Student: The target is a flavodoxin-like domain-containing protein from Cellvibrionales: MKKLSIVYHTQSKSTEKLANYIYEGCLKENSVETHLLLAAEADSSTLLSSNGVIFGTPENFGYMSGALKDFFDRTFYQVEEKNINIPYCTFVSAGNDGTGAVTSIERIVKGYPLIKVAEPLIISGKQVNSNKKKCVDFGHGMAAGLALGIY

The starting minibinder has 92 residues: SFFERLKNLLRFMISSKDISEDLRKELKRLLKAVEKIEKASGGKDPEQLDESYRIVLEFLVFRVKEAVREYRRERRSSHRKHRRRSHRDRHQ

The predicted pose of the binder on its target:
Amino acid sequence: MKKLSIVYHTQSKSTEKLANYIYEGCLKENSVETHLLLAAEADSSTLLSSNGVIFGTPENFGYMSGALKDFFDRTFYQVEEKNINIPYCTFVSAGNDGTGAVTSIERIVKGYPLIKVAEPLIISGKQVNSNKKKCVDFGHGMAAGLALGIY
Amino acid sequence: SFFERLKNLLRFMISSKDISEDLRKELKRLLKAVEKIEKASGGKDPEQLDESYRIVLEFLVFRVKEAVREYRRERRSSHRKHRRRSHRDRHQ
């Protein structure tokens, strides 16, 4: 059974809601075991035991959240030389355009044994409810790609 | 249809004599992946696909584009290697 981990930080109802919609989408794939984890609760074993990972963050000061950055600080040297290519994608709850948060994640992840499999999902915090389908479809796509063996 | 065109491109490259077995194996894996998503999605053209399957297809198309670039590189390398051997034989 494929294992999919969502590793995210949230400081607001909107970011939490975004993560839960993505999780709902992932759960549409019964053959994929999806885990929703706060970044503070995740570690290198989360990456090493997963067949795919979704990173999530609010955009804080044009960057990822400190809690997600801390996850990367704690895990990099424990995984960097592993000969694996774990599929990943990202989501951002944007206060502005979200691109700074995306760039900050992708810059770090280039040094990880991870492969980007989808464009980042960037949703304005004010528009999470009106974009429920898009968020659900994003999560479902990640899980479906794993279930089909494409990722 | 889009799926038929994509499969035909992959079949064409798979049949080439000018590529490595590693690339041929990757092309075969990509062909199987296209067939799987075609079946799972109902085989609709991209503008009519459920968005979740369109996301997966976009990744697969990206991987096919990478494979096409590698196919072209290997064919050029095979052509140069053949020309060098013919030139060397002429001088020996």
């Amino acid at each position: 059974m494929k294992k999919l981990s969502i590793v995210y930080h949230t400081q607001s109802k909107s970011t939490e809601k975004l993560a839960n919609y993505i999780y709902e989408g992932c759960l549409k794939e019964n053959s994929v075991e999806t885990h929703l984890l706060l970044a503070a609760e995740a570690d290198s074993s989360t990456l090493l035991s997963s067949n795919g990972v979704i990173f999530g963050t609010p955009e804080n000061f044009g960057y990822m959240s400190g809690a997600l950055k801390d996850f990367f600080d704690r895990t990099f040297y424990q995984v960097e030389e592993k000969n694996i290519n774990i599929p990943y994608c990202t989501f951002v709850s944007a206060g502005n355009d979200g691109t700074g948060a995306v760039t900050s994640i992708e810059r770090i992840v280039k040094g990880y044994p991870l492969i980007k499999v989808a464009e980042p999902l960037i949703i304005s915090g004010k528009q999470v409810n009106s974009n429920k389908k898009k968020c659900v479809d994003f999560g479902h796509g990640m899980a479906a790609g794993l279930a089909l063996g494409i990722y | 249809s889009f799926f038929e065109r994509l499969k035909n491109l992959l079949r064409f490259m798979i049949s080439s004599k000018d590529i490595s077995e590693d690339l041929r194996k990757e092309l075969k894996r990509l062909l199987k992946a296209v067939e799987k998503i075609e079946k799972a999605s109902g085989g609709k053209d991209p503008e009519q696909l459920d968005e979740s399957y369109r996301i997966v297809l976009e990744f697969l198309v990206f991987r096919v584009k990478e494979a096409v670039r590698e196919y072209r590189r290997e064919r050029r390398s095979s052509h140069r290697k053949h020309r060098r051997r013919s030139h060397r034989d002429r001088h020996q």

Where do they meet?

Tutor: Binder helices 2 and 3 lie against a target helix bearing D137, H140, G141, G145 and L148, and against the target's loop residues V117, I150 and Y151. Every structure and binding outcome here is computed, not measured.

Student: The first step is D50N, at a binder loop residue with no stable target contact. What happens?

Tutor: Predicted affinity is lower. N50 makes no lasting contact either, but the binder shifts, and E51 and S52 leave target D137. The contacts don't explain why it moves.

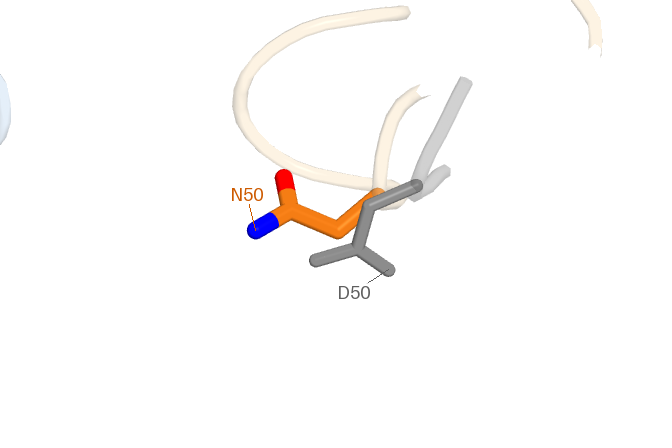
D50N, with the old binder overlaid on the new pose, shows the old side chain in gray and the new in orange; target residues, blue in close-ups, are too distant to appear. Here and below, any dashes link polar atoms that lie close in one sampled model; the text follows the consensus of the predictions, so the two can differ.

Student: What about V56I? The valine rests against target G141, G145, I150 and Y151.

Tutor: It brings a large predicted loss. I56 touches A144 and I150 in a shifted pose, losing both glycines. Glycines let a neighboring helix come very close, so an extra methyl group probably doesn't fit.

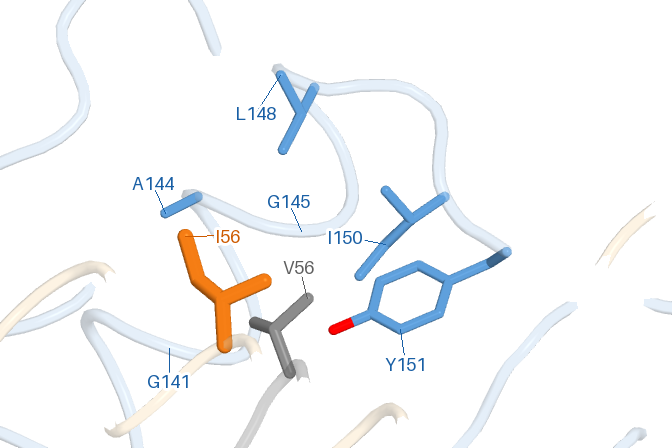
V56I is shown with target G141, A144, G145, I150 and Y151.

Student: And R63T, in helix 3, where the arginine has no lasting target contact?

Tutor: The modelled interaction gets much weaker. T63 grazes target V117, and the binder moves, separating A40 from target L148. The cause is unclear, though threonine generally suits helices less well than arginine.

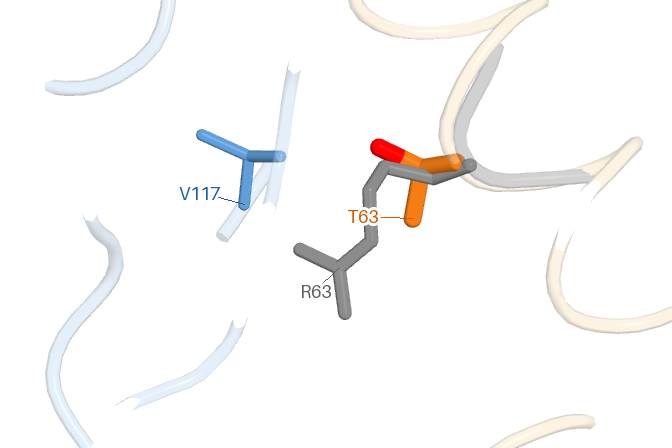
R63T appears beside target V117, with the old binder overlaid on the new pose.

Student: F59 lies against target V117, I150 and Y151. What does F59Y do?

Tutor: It is predicted to improve binding and becomes the baseline, the design that further mutations build on. Y59 keeps V117 and Y151 but loses I150. Its hydroxyl may suit a partly exposed spot, though no new hydrogen bond appears.

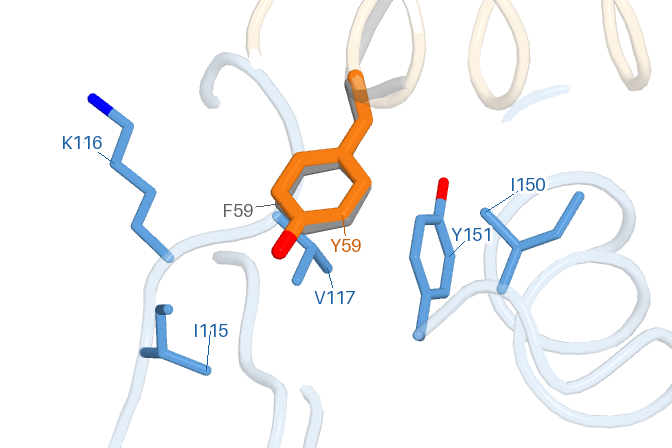
F59Y is shown with target V117, I150 and Y151.

Student: Next come K36R, S52P and I55M together. K36 touches target L148, S52 hydrogen-bonds to H140, and I55 only brushes A118, D137, F138 and Y151.

Tutor: Predicted affinity is higher, and all three join the baseline. R36 hydrogen-bonds to the backbone of target L148, P52 rests on D137 and H140 without the hydrogen bond, and M55 settles against A118, F138, G141 and M142. Binder I37 and Y53 also reach L148. Flexible methionine plausibly fills its hollow better, but no single mutation can be credited.

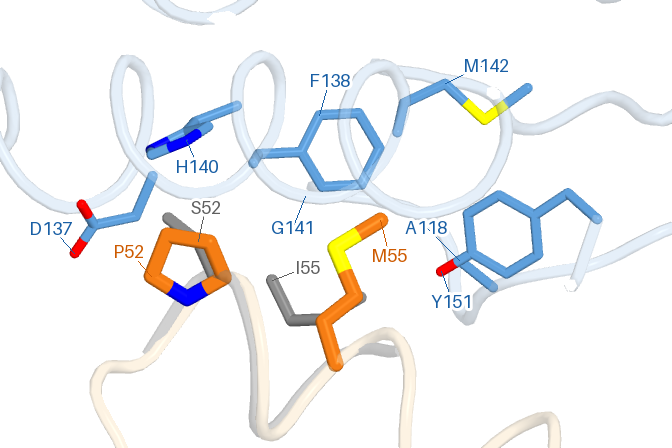
I55M and S52P are shown with target A118, D137, F138, H140, G141 and M142.

Student: Does Q92R matter? That terminal residue has no regular partner on the target.

Tutor: Predicted affinity is essentially unchanged, so the baseline stays. R92 finds no partner either, which probably explains it.

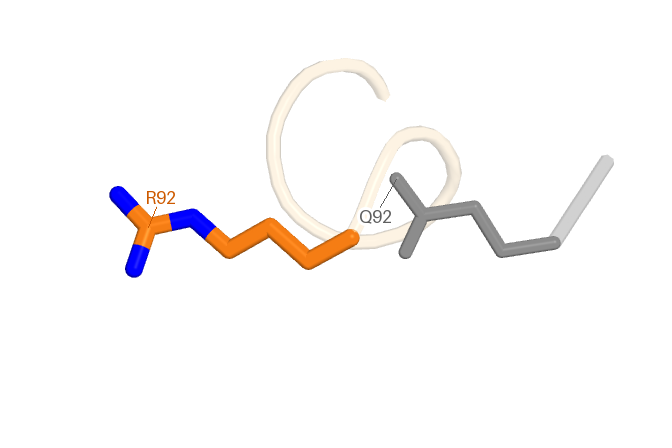
Q92R is shown with the old binder overlaid on the new pose and no target residue nearby.

Student: Suppose Q92R comes with F2I and I37L. Of those positions, only I37 engages the target, at L148 and I150.

Tutor: The set is predicted to be tolerated, without a gain, and isn't kept. L37 holds I150 but loses L148, so a similar nonpolar side chain seems adequate there.

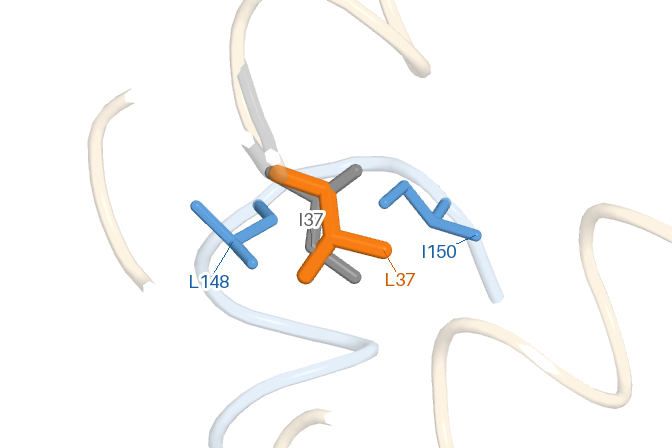
I37L appears beside target L148 and I150.

Student: How about K28E, V56I and S86H? K28 and S86 lack stable contacts, while V56 now touches target G141, A144, G145, I150 and Y151.

Tutor: They are predicted to impair binding. I56 loses G141, and binder I37 and Y53 lose target L148. E28 and H86 stay off the target, making isoleucine the likeliest cause.

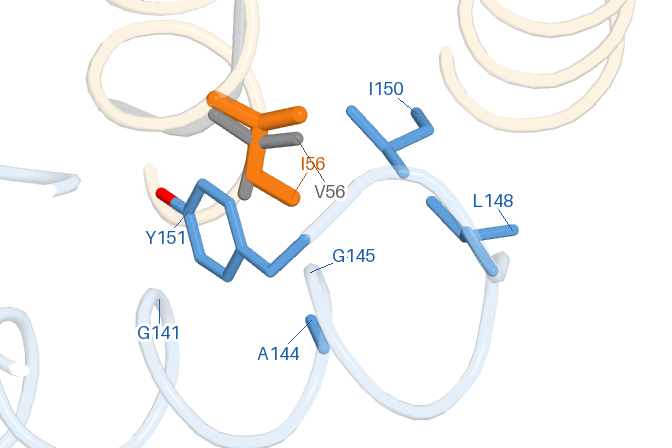
V56I is shown among target G141, A144, G145, L148, I150 and Y151.

Student: And V56I with A33G and Q92R? V56 has those same partners, A33 skims target I150, and Q92 is free.

Tutor: This is also a predicted loss. G33 still skims I150, R92 stays free, and I56 again gives up G141. Crowding could be responsible, and glycine may also loosen helix 2.

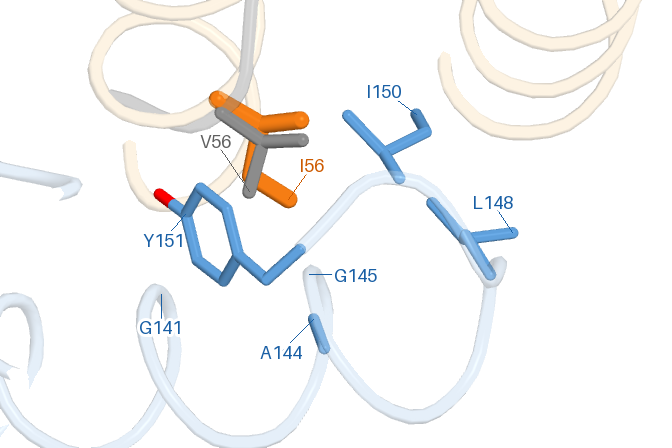
V56I appears with target G141, A144, G145, L148, I150 and Y151.

Student: What of P52Y, Y53N and Y59E? P52 meets target D137 and H140, Y53 meets L148, and Y59 meets V117 and Y151.

Tutor: Together they are predicted to be severely damaging. No reliable bound arrangement emerges, so the new contacts are unknown. Replacing two interface rings with polar groups may remove needed packing.

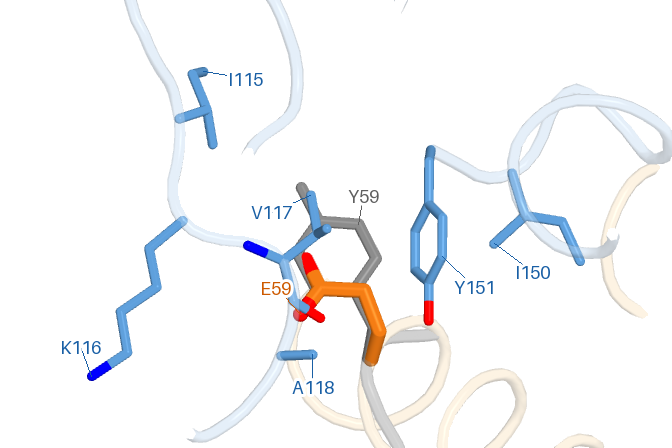
Y59E is overlaid on the earlier pose, near target V117, I150 and Y151.

Student: Then A33H, E51I and Y59G? A33 grazes target I150, E51 touches D137, and Y59 covers V117 and Y151.

Tutor: Predicted affinity is far lower. In a shifted pose, H33 meets I150 and Y151, I51 meets D137 and H140, and G59 hardly reaches V117 and A118. Binder R36 loses its hydrogen bond to L148. The missing ring is a plausible cause, though it isn't isolated.

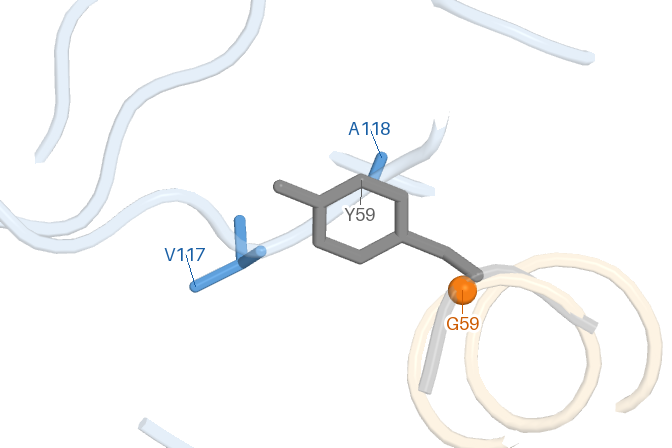
Y59G is shown with target V117 and A118, with the old binder overlaid on the new pose.

Student: Another step combines R36E, P52L and Y59K. R36 bonds to target L148, P52 lies on D137 and H140, and Y59 on V117 and Y151.

Tutor: The predicted loss is large, and the binder can't be placed with confidence. Glutamate can't donate arginine's hydrogen bond, and lysine lacks tyrosine's flat face, so either might contribute, as might the leucine.

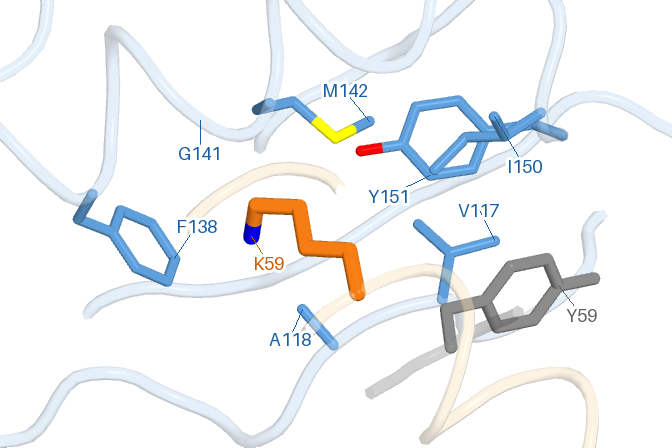
Y59K is shown with target V117, A118, F138, I150 and Y151.

Student: What does V56I do alone on this baseline, where valine sits against target G141, A144, G145, I150 and Y151?

Tutor: The modelled interaction gets weaker. I56 loses G141, binder I37 leaves L148 and I150, and P52 leaves D137. This isolates the mutation and suggests that a little extra bulk here disturbs packing across the interface.

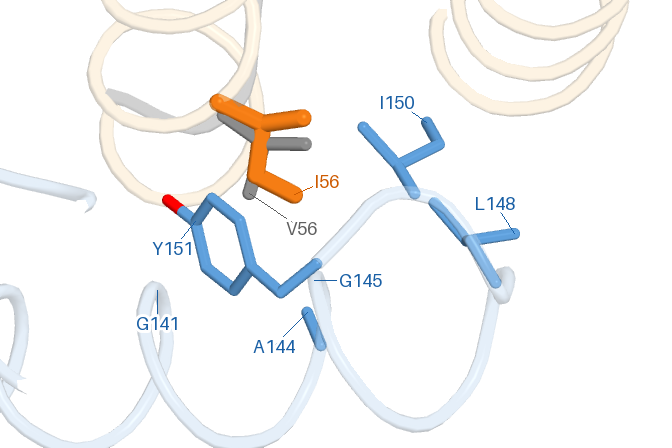
V56I is drawn against target G141, A144, G145, L148, I150 and Y151.

Student: And F62Q? That helix 3 phenylalanine has no persistent target contact.

Tutor: It is predicted to be neutral and isn't carried forward. Q62 also stays clear of the target, so binding apparently doesn't need this ring.

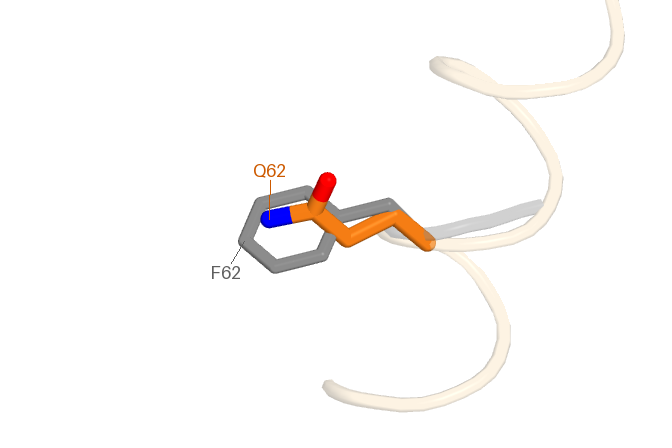
F62Q is shown with no target residue close enough to draw.

Student: What about D89A, far along helix 3 and also without a target partner?

Tutor: Predicted affinity stays about level, and the baseline stands. A89 remains unengaged, so the charge there probably matters little.

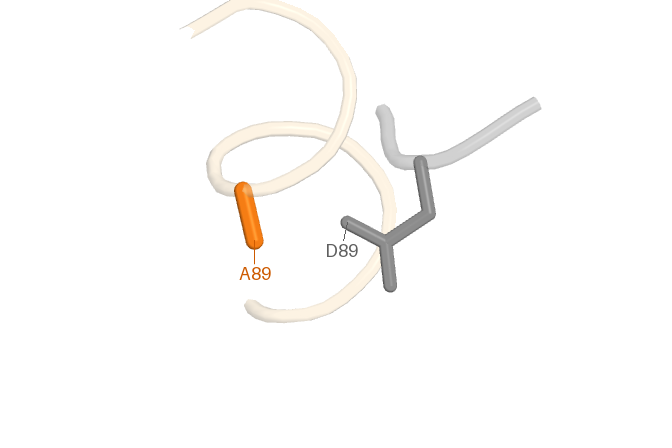
D89A is shown with the old binder overlaid on the new pose and no target residue in range.

Student: Consider R29Q, I37K and M55Y. R29 brushes target G149, I37 touches L148 and I150, and M55 lies among A118, F138, G141 and M142.

Tutor: They are predicted to impair binding greatly, leaving no trustworthy pose. Lysine may bring charge into a nonpolar contact, and tyrosine may be too wide for methionine's space, but their effects can't be separated.

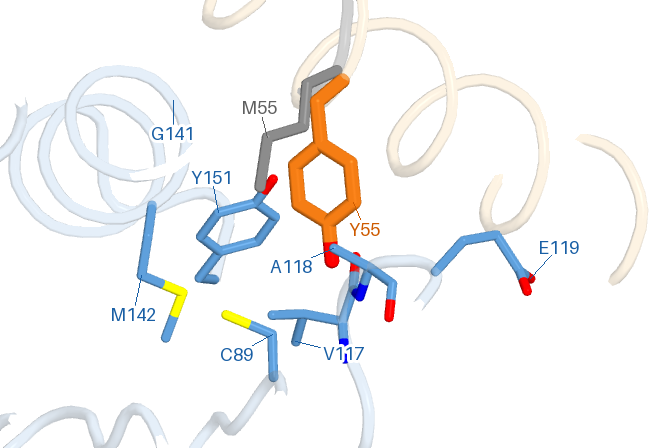
M55Y is overlaid on the earlier pose, near target V117, A118, G141, M142 and Y151.

Student: E51 sits against target D137. How does E51H fare?

Tutor: Predicted affinity is lower. H51 still touches D137, but binder P52 loses it, M55 loses A118, and A40 loses L148. Removing one of two neighboring negative charges might be expected to help, and the contacts don't reveal why packing loosens instead.

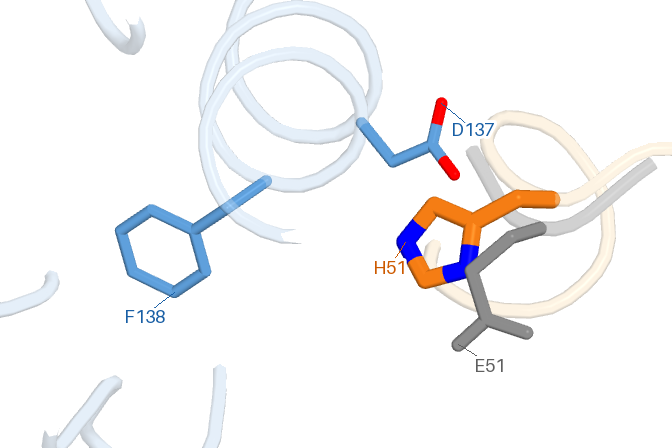
E51H appears beside target D137 and F138.

Student: And A33V, P52M and Y59W? A33 lightly meets target I150, P52 touches D137 and H140, and Y59 touches V117 and Y151.

Tutor: The modelled interaction gets far weaker, with no dependable pose to inspect. All three side chains grow, so crowding is a reasonable guess.

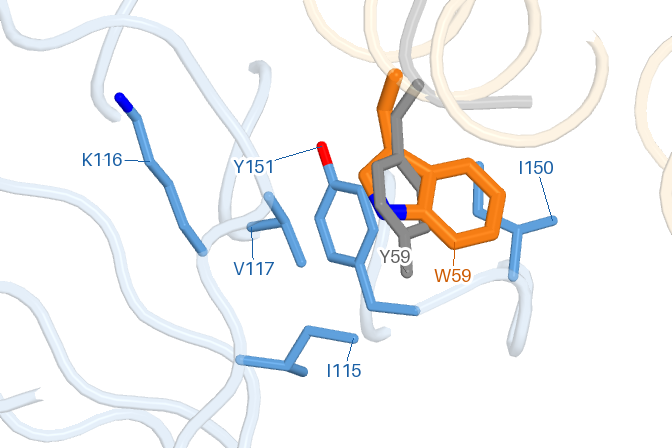
Y59W is shown with target I115, K116, V117, I150 and Y151.

Student: Which design comes out best overall?

Tutor: The one carrying K36R, S52P, I55M and F59Y, which has a confidently modelled interface and higher predicted affinity than the start: SFFERLKNLLRFMISSKDISEDLRKELKRLLKAVERIEKASGGKDPEQLDEPYRMVLEYLVFRVKEAVREYRRERRSSHRKHRRRSHRDRHQ

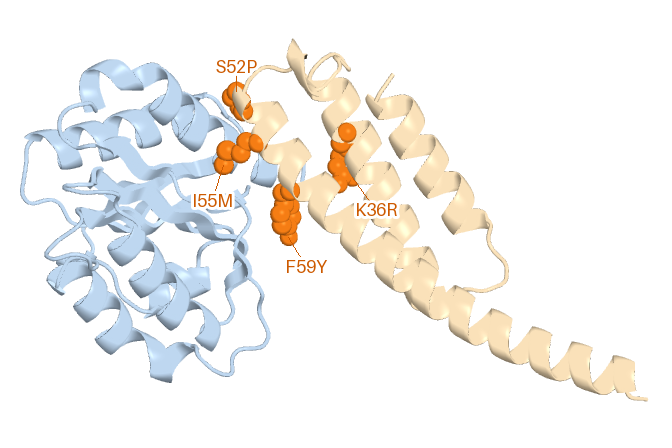
The final complex shows the target in pale blue, the binder in pale orange, and side chains that differ from the start as orange spheres.

Student: So what does this target want from a binder?

Tutor: The predictions favor closely fitted, mostly nonpolar packing. On helix 3, that means a small valine at 56 against target G141 and G145, tyrosine at 59 on V117 and Y151, and leucine at 60 on I150. Flexible M55 beside target F138 and M142, compact P52 on D137 and H140, and R36 donating a hydrogen bond to L148 are favored as a group. Binder I37, A40 and Y53 also cover L148, and glutamate is preferred to histidine at 51.

The predictions argue against isoleucine at 56, and against D50N and R63T, even though D50 and R63 lack stable contacts. Every combination replacing Y59 or M55 brings a large predicted loss, though other mutations may share the blame. The changes tried at 2, 62, 89 and 92 appear to offer nothing.